A binder for this site on Chromobox-like protein 3 from Ascaridoidea faced a mixed chemical problem: nonpolar side chains and open backbone along the strands lay between acidic loops and an arginine-bearing helix. All structures here were computed, and every statement about binding rests on a prediction for the modelled interface rather than on a measurement.

The target sequence was: MDDVEGFDRGLEPQEIVGAMRSNDGEVKMLIKWKGCEEHDAVHAKLANERCPQLVIKFYEQRLQRNSCTRA

The starting antibody Fv was: VH: EVQLQQSGPGLVKPSQTLSLTCAISGDTKNPELYNPNWIRQSPSRGLEWLGRTYYESGWRNDYAVSVKSRITINPDTSKNQFSLQLNSVTPEDTAVYYCARANKMVFPDYESYVIMVWGQGTMVTVSS VL: QAVVTQPASVSGSPGQSITISCTGTSSDVGRYGSRSWYQQHPGKAPKLIIYEVSFRASGISYRFSGSKSGNTASLTISGLQAEDEANYYCSSNGRKYSFGGGTKVTVL

Structure prediction before any mutation:
């Protein structure tokens, strides 16, 4: 159980760099924080609530990059 | 919590087939979202990835070049298991065998897979 | 298949920081290369510590950190403790997995 999410530490999100499905099947967003070397995996519904513009930017970047990816 | 439990014989004669099974317990939902893997470890070779199975319009496989002519990895989602078969074994196949499960990670321009959970390991000796 | 190279051993005293390198052989590994780090104590299965270069696995002490410059990933263990004595393996996590030769960490 993750007792502390990055948002509860008072950190400002800089970028969502990726997404993963954790071992419980839930989606987590991989967040890079401003001014911090630490990164966190945060539940997607929390990221959608707290930094929706970064989530949208992540998905937009993935749509743009899919056509440029080769093997 | 997800756990992997291995089973299978610890002694196999040369030229026979090594067969191991890995049972998944805890979170077994949506098996298509994960990649079963097999890895082995010996003093002479260290950790050696053998292969995986993954779902992409059906179950598919990726195998290490060193074993691809002899290896088969099969999922059995109805039993929450997956298996390893390695044909025509020799003493060089003596190792501790691990099953593992990888999680998919998605980035804007690529995907990767991270092995996050390992089984306990099974020592397999190939000897007459 | 990607090859990554690690030193055979690294040692440090309790409380010090140590760094283990993991060097790939191609720029493709450097640009899109994922690197993971696994800790293995004798008789135990490997345990994930760091994935995707710099993300700590759940439950892993913040004394463990990862970074990458060019083709070389680094695992840093700060505040070295006796229980950190183990073998550490770097992996390249493309479509196919590749493990480095392992680094034995000794706490003096």
């Amino acid at each position: 159980m993750d007792d502390v999410e990055g948002f509860d530490r008072g950190l400002e999100p800089q970028e969502i760099v990726g997404a993963m499905r954790s071992n419980d099947g839930e989606v987590k967003m991989l967040i890079k924080w401003k001014g911090c070397e630490e990164h966190d995996a945060v539940h997607a519904k929390l990221a959608n609530e707290r930094c929706p513009q970064l989530v949208i930017k992540f998905y937009e970047q993935r749509l743009q990059r899919n056509s440029c990816t080769r093997a | 919590e997800v756990q992997l439990q291995q089973s299978g014989p610890g002694l196999v004669k040369p030229s026979q087939t090594l067969s191991l099974t890995c049972a998944i317990s805890g979170d077994t939902k949506n098996p298509e979202l994960y990649n079963p893997n097999w890895i082995r470890q010996s003093p002479s070779r260290g950790l050696e990835w053998l292969g995986r199975t993954y779902y992409e319009s059906g179950w598919r496989n990726d195998y290490a070049v060193s074993v691809k002519s002899r290896i088969t990895i099969n999922p059995d989602t109805s039993k929450n298991q997956f298996s390893l078969q390695l044909n025509s074994v020799t003493p060089e196949d003596t190792a501790v065998y691990y099953c593992a499960r990888a999680n998919k990670m998605v980035f804007p321009d690529y995907e990767s897979y991270v092995i996050m959970v390992w089984g306990q390991g099974t020592m397999v000796t190939v000897s007459s | 298949q990607a090859v990554v190279t690690q030193p055979a051993s690294v040692s440090g005293s309790p409380g010090q920081s140590i760094t283990i390198s993991c060097t790939g052989t191609s720029s493709d590994v450097g640009r899109y290369g994922s690197r993971s780090w696994y800790q293995q104590h004798p008789g135990k299965a490997p345990k994930l510590i760091i994935y995707e270069v710099s993300f700590r696995a759940s439950g892993i002490s913040y004394r463990f950190s990862g970074s990458k410059s060019g083709n070389t990933a680094s695992l840093t263990i700060s505040g070295l403790q006796a229980e950190d004595e183990a073998n550490y393996y770097c992996s390249s996590n493309g479509r196919k997995y590749s493990f480095g030769g392992g680094t034995k960490v000794t706490v003096l």

Numbering runs sequentially along each chain, not by an antibody scheme. Binder residues are marked VH or VL, and unmarked residues belong to the target. Each mutant was compared with the parent sequence, the best design up to that point.

## VH L33A/Y34H/V106G

In CDR-H1, VH Leu33 rested against Arg21 and VH Tyr34 hydrogen-bonded to the Ser22 backbone. In CDR-H3, VH Val106 paired its backbone with that of Ala19 and touched Arg62. The mutant was predicted to bind far worse and could not be placed reliably. Lost side-chain bulk and a glycine-loosened loop may both have contributed.

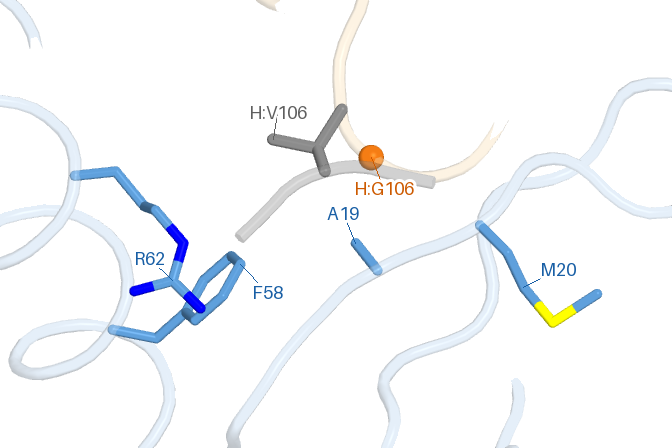
VH V106G is shown near Ala19, Met20, Phe58 and Arg62, with the old side chain gray, the new residue orange and target residues blue. The close-ups each come from a single predicted structure, whose polar contacts are dashed; a bond that most other predictions lack is treated as absent in the text.

## VH M105I/V106I/D109F

These edits replaced VH Met105, which lay against Met20 and Leu30, VH Val106 beside Ala19 and Arg62, and VH Asp109, which touched Arg65 and bonded through its backbone to Thr69. Predicted binding was essentially unchanged, and the parent sequence stayed. Both isoleucines preserved the old contacts, suggesting that similar aliphatic groups could serve. VH Phe109 still met Arg65, which gained a salt bridge to VH Glu111, but the Thr69 bond and some CDR-H1 contacts disappeared.

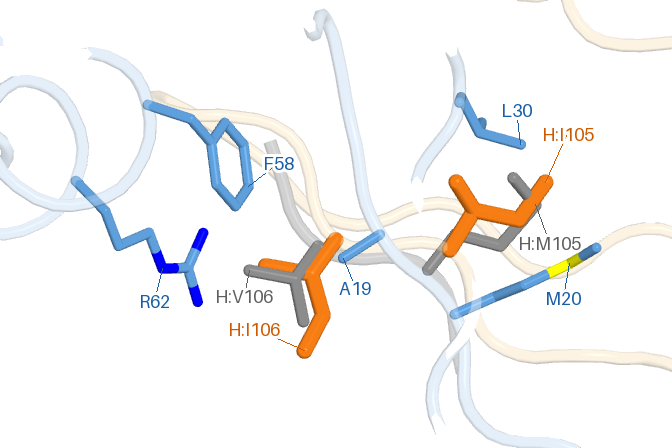
VH M105I/V106I is shown with Ala19, Met20, Leu30, Phe58 and Arg62.

## VL F55D

The ring of VL Phe55, in CDR-L2, lay against Leu30 and His39. Aspartate in its place was predicted to diminish binding sharply, and no dependable complex emerged. A small, charged group probably could not cover Leu30 and would have been costly to strip of water.

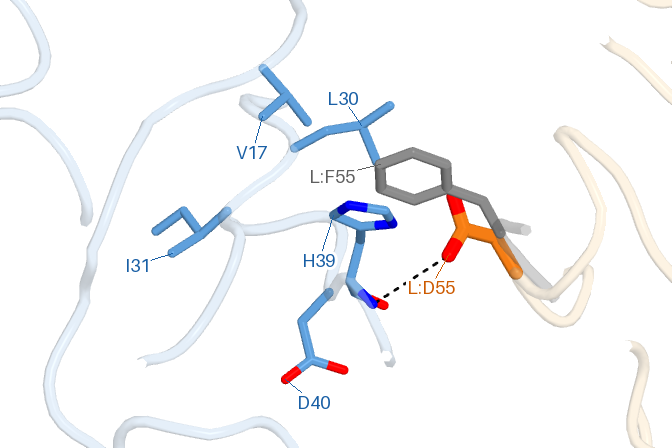
VL F55D is shown with Val17, Leu30, Ile31, His39 and Asp40.

## VH L33V/Y34G with VL F55K

This mutant altered VH Leu33 beside Arg21, VH Tyr34 at the Ser22 backbone, and VL Phe55 over Leu30 and His39. The combination was expected to hurt binding and was set aside. Its pose was uncertain, although the removal of both aromatic side chains offered a plausible cause.

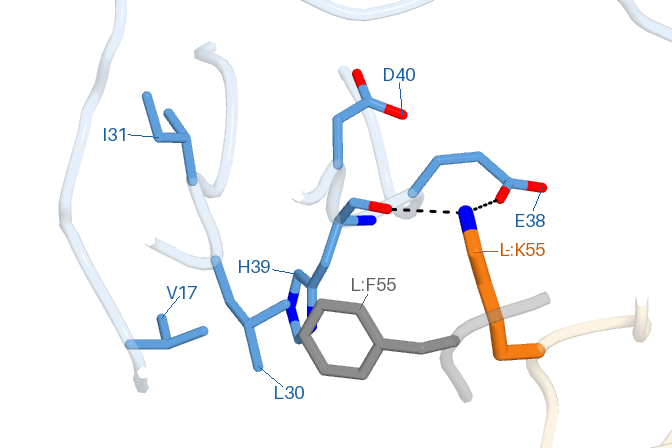
VL F55K is shown with Val17, Leu30, Glu38, His39 and Asp40.

## VH D27G/P108Q/D109G

VH Asp27 touched Asp24 and bonded to the Gly25 backbone, while VH Pro108 met Phe58 and Gln61 on the helix, and VH Asp109 met Arg65 and Thr69. Replacing them was predicted to impair binding severely. No trustworthy pose resulted, but exchanging proline for glutamine and adding glycines may have left the loops too flexible.

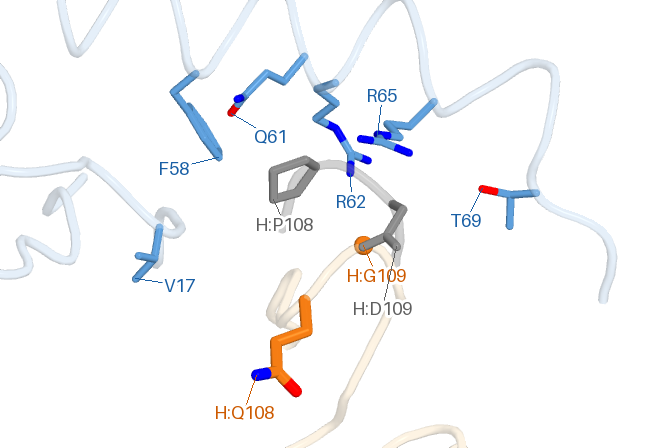
VH P108Q/D109G is laid onto the parent pose near Phe58, Gln61, Arg65 and Thr69.

## VH F107E/E111D with VL R56V

VH Phe107 covered Val17, Gly18 and Leu30, with its backbone bonded to Arg62. Salt bridges joined VH Glu111 to Arg62 and VL Arg56 to Glu38. The mutant was predicted to bind much more weakly, leaving the starting design in place. Its contacts could not be assigned; a charge on the nonpolar patch and disturbed ion pairs were both possible causes.

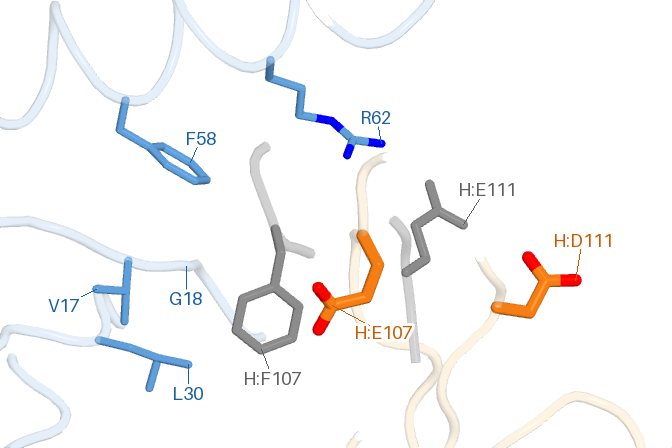
VH F107E/E111D is laid onto the parent pose near Val17, Gly18, Leu30 and Arg62.

## VH D27N

VH Asp27, in CDR-H1, sat against Asp24 while bonding to the Gly25 backbone. Its conversion to the amide was predicted to improve binding, and the edit entered the parent sequence. VH Asn27 stayed against Asp24 and now bonded to that residue's backbone, so relief of repulsion between carboxylates was a likely reason. Further away, VL gained contacts with Leu30, Glu38 and His39.

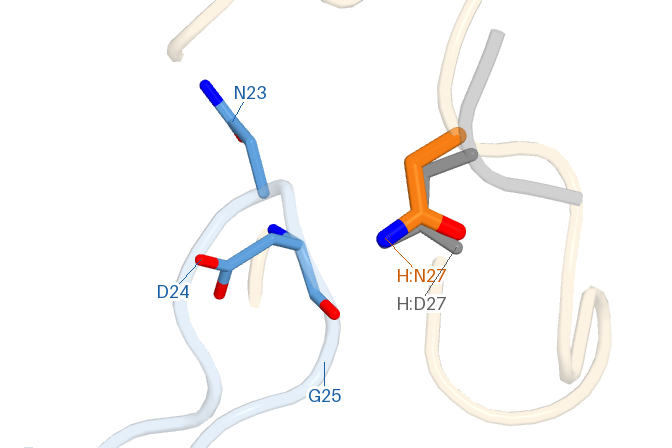
VH D27N is shown with Asn23, Asp24 and Gly25.

## VH N30Y/M105I/P108V

VH Asn30 had no persistent contact with the target, whereas VH Met105 touched Met20 and VH Pro108 touched Phe58 and Gln61. Together the edits were predicted to boost binding, and all were carried forward. VH Tyr30 reached Arg21, VH Ile105 spanned Met20 and Leu30, and VH Val108 kept the helix contacts. Added packing may have outweighed the loss of some CDR-H1 hydrogen bonds, though this mutant alone could not apportion the credit.

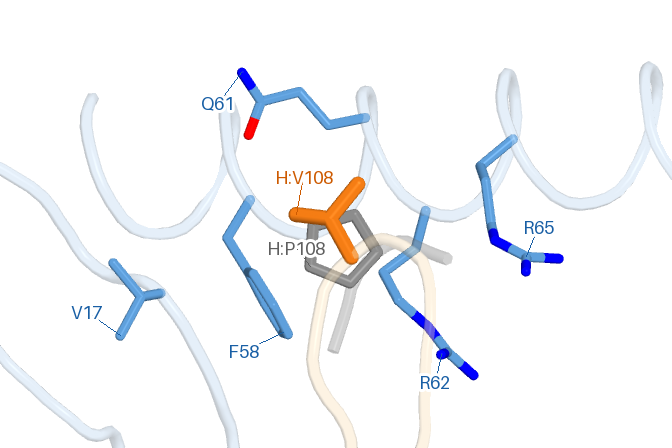
VH P108V is shown with Val17, Phe58, Gln61, Arg62 and Arg65.

## VH Y34G/I105A/D109L

VH Tyr34 bonded to the Ser22 backbone, VH Ile105 covered Met20 and Leu30, and VH Asp109 leaned on Arg65. This set was expected to hurt binding greatly and was dropped. VH Gly34 made no lasting contact, VH Ala105 no longer reached Leu30, and VH Leu33 left Arg21. Since VH Leu109 still met Arg65, the truncations seemed the likelier cause.

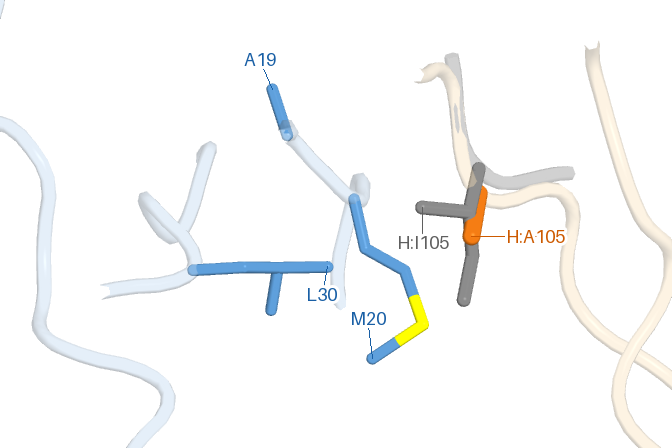
VH I105A is shown with Ala19, Met20 and Leu30.

## VH V108P

This edit restored proline where VH Val108 contacted Phe58 and Gln61. The revertant was predicted to bind worse, so valine stayed, its contribution now isolated. Proline kept both partners and even added Arg65, so the contacts did not explain the result. Its ring may have constrained the loop unfavorably.

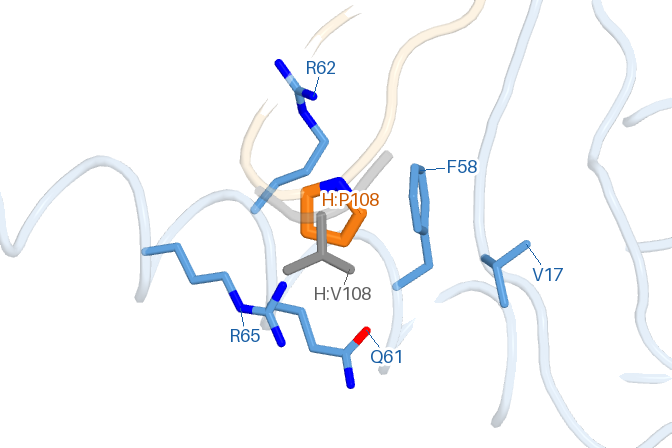
VH V108P is shown with Val17, Phe58, Gln61, Arg62 and Arg65.

## VH V106A/F107L with VL F55Y

VH Val106 lay against Ala19 and Arg62, and VH Phe107 over Val17, Gly18 and Leu30. VL Phe55 by then touched a broad surface including Val17, Leu30, Ile31 and His39. The edits were predicted to diminish binding greatly and were not kept. With no reliable pose, smaller CDR-H3 side chains and a poorly accommodated tyrosine hydroxyl remained competing explanations.

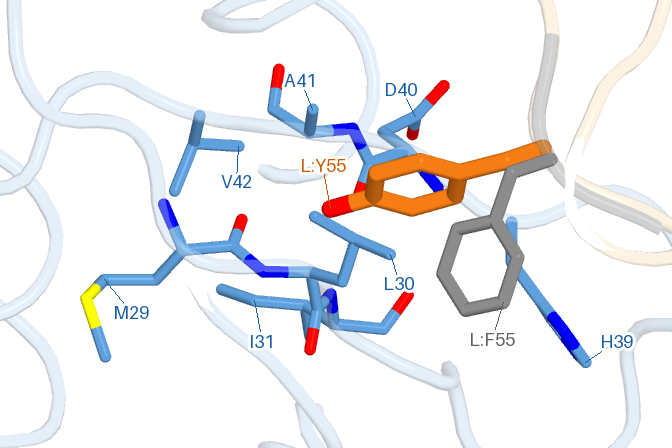
VL F55Y is laid onto the parent pose near Leu30, Ile31, His39, Asp40 and Ala41.

## VH V106L

VH Val106 touched Ala19 and Arg62 and shared a backbone hydrogen bond with the former. Leucine was predicted to make little difference to binding, and valine was retained. The backbone bond survived while the packing was lost, which suggested that this position served mainly through its main chain.

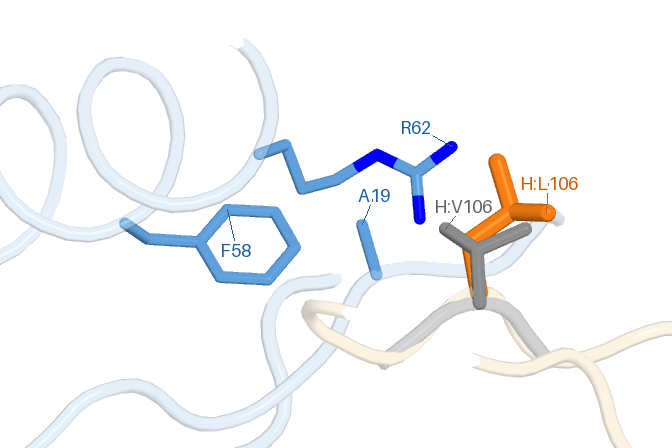
VH V106L is shown with Ala19, Phe58 and Arg62.

## VH I105L/F107Y with VL Y51T

VH Ile105 met Met20 and Leu30, VH Phe107 covered Val17, Gly18 and Leu30, and the framework residue VL Tyr51 only grazed Met20, Leu30 and Ala41. The mutant was predicted to bind far more weakly and was discarded. VH Leu105 added Ala19, but VH Tyr107 lost Gly18, VL Thr51 made no sustained contact, and bonds to the Asn23 and His39 backbones vanished. The added hydroxyl or the missing framework ring may have shifted the fit.

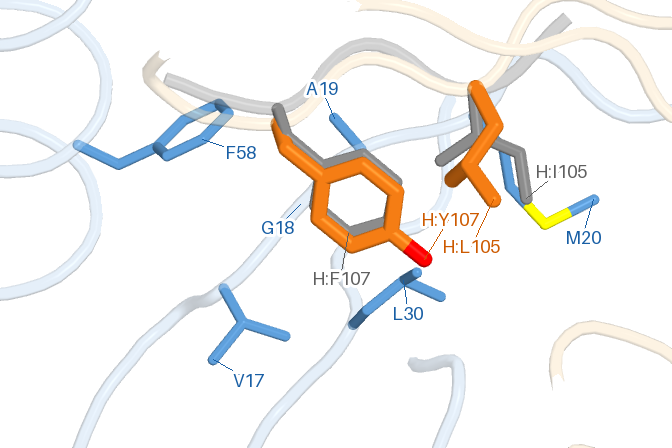
VH I105L/F107Y is shown with Val17, Gly18, Ala19, Met20 and Leu30.

## VH L33D/F107M with VL S54R

VH Leu33 rested on Arg21, VH Phe107 on Val17, Gly18 and Leu30, and VL Ser54 hydrogen-bonded to His39. Predicted to bind more tightly, this mutant became the parent sequence. New salt bridges linked VH Asp33 to Arg21 and VL Arg54 to Glu37. VH Met107 packed only against Val17 but kept the backbone bond to Arg62. Complementary charges plausibly outweighed the reduced packing, although no edit was tested alone.

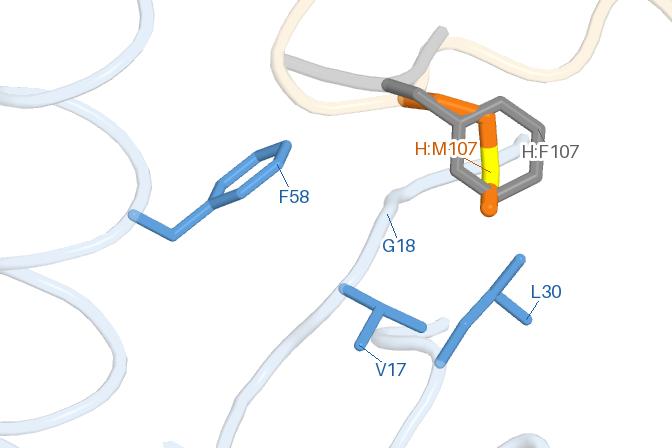
VH F107M is shown with Val17, Gly18, Leu30 and Phe58.

## VH N27D/V106I/E111T

VH Asn27 touched Asp24 and bonded to the Asn23 backbone, VH Val106 met Ala19 and Arg62, and VH Glu111 formed a salt bridge with Arg62. The edits were expected neither to help nor to hurt, and were not adopted. VH Ile106 preserved its contacts, VH Asp27 disengaged, and VH Thr111 merely brushed Arg62. The contacts did not clearly explain why these losses were tolerated, though VH Val108 newly reached Val17.

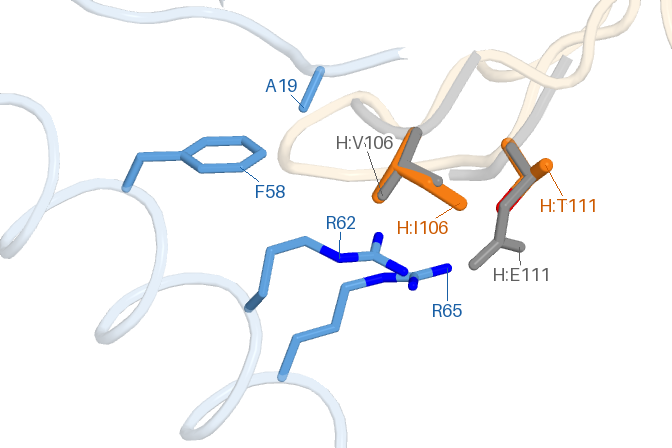
VH V106I/E111T is shown with Ala19, Phe58, Arg62 and Arg65.

## The resulting design and the site's preferences

The best design carried VH D27N/N30Y/L33D/M105I/F107M/P108V and VL S54R, and was predicted to bind far better than the start, with a confidently modelled interface.

Its sequence was: VH: EVQLQQSGPGLVKPSQTLSLTCAISGNTKYPEDYNPNWIRQSPSRGLEWLGRTYYESGWRNDYAVSVKSRITINPDTSKNQFSLQLNSVTPEDTAVYYCARANKIVMVDYESYVIMVWGQGTMVTVSS VL: QAVVTQPASVSGSPGQSITISCTGTSSDVGRYGSRSWYQQHPGKAPKLIIYEVRFRASGISYRFSGSKSGNTASLTISGLQAEDEANYYCSSNGRKYSFGGGTKVTVL

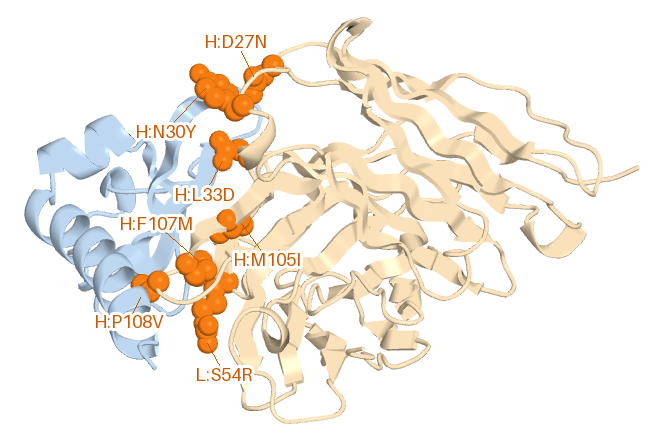
The whole final complex is shown with the target pale blue, the binder pale orange and side chains that differ from the start as orange spheres.

The predictions favored a nonpolar center: VL Phe55 over Leu30 and His39, a sizeable aliphatic residue at VH 105 against Met20, methionine or phenylalanine at VH 107 against Val17, and valine rather than proline at VH 108 against Phe58 and Gln61. VH 106 supplied a backbone bond to Ala19 and accepted valine, isoleucine or leucine.

Around this center they favored a neutral amide at VH 27 beside Asp24, although aspartate was tolerated in one combination. Tyrosine at VH 30 and aspartate at VH 33 near Arg21, and arginine at VL 54 near Glu37, were supported only as parts of grouped edits. VH Tyr34 and VH Asn103 supplied hydrogen bonds to the target backbone, and VL Arg56 paired with Glu38, while the acids at VH 109 and VH 111 appeared replaceable.

The clearest thing to avoid was aspartate at VL 55. On the weaker evidence of combined edits, the predictions also disfavored glycine or alanine at contacting loop positions, and charged or hydroxyl-bearing side chains at VH 107 and VL 55, where the binder faced the target's nonpolar strand surface.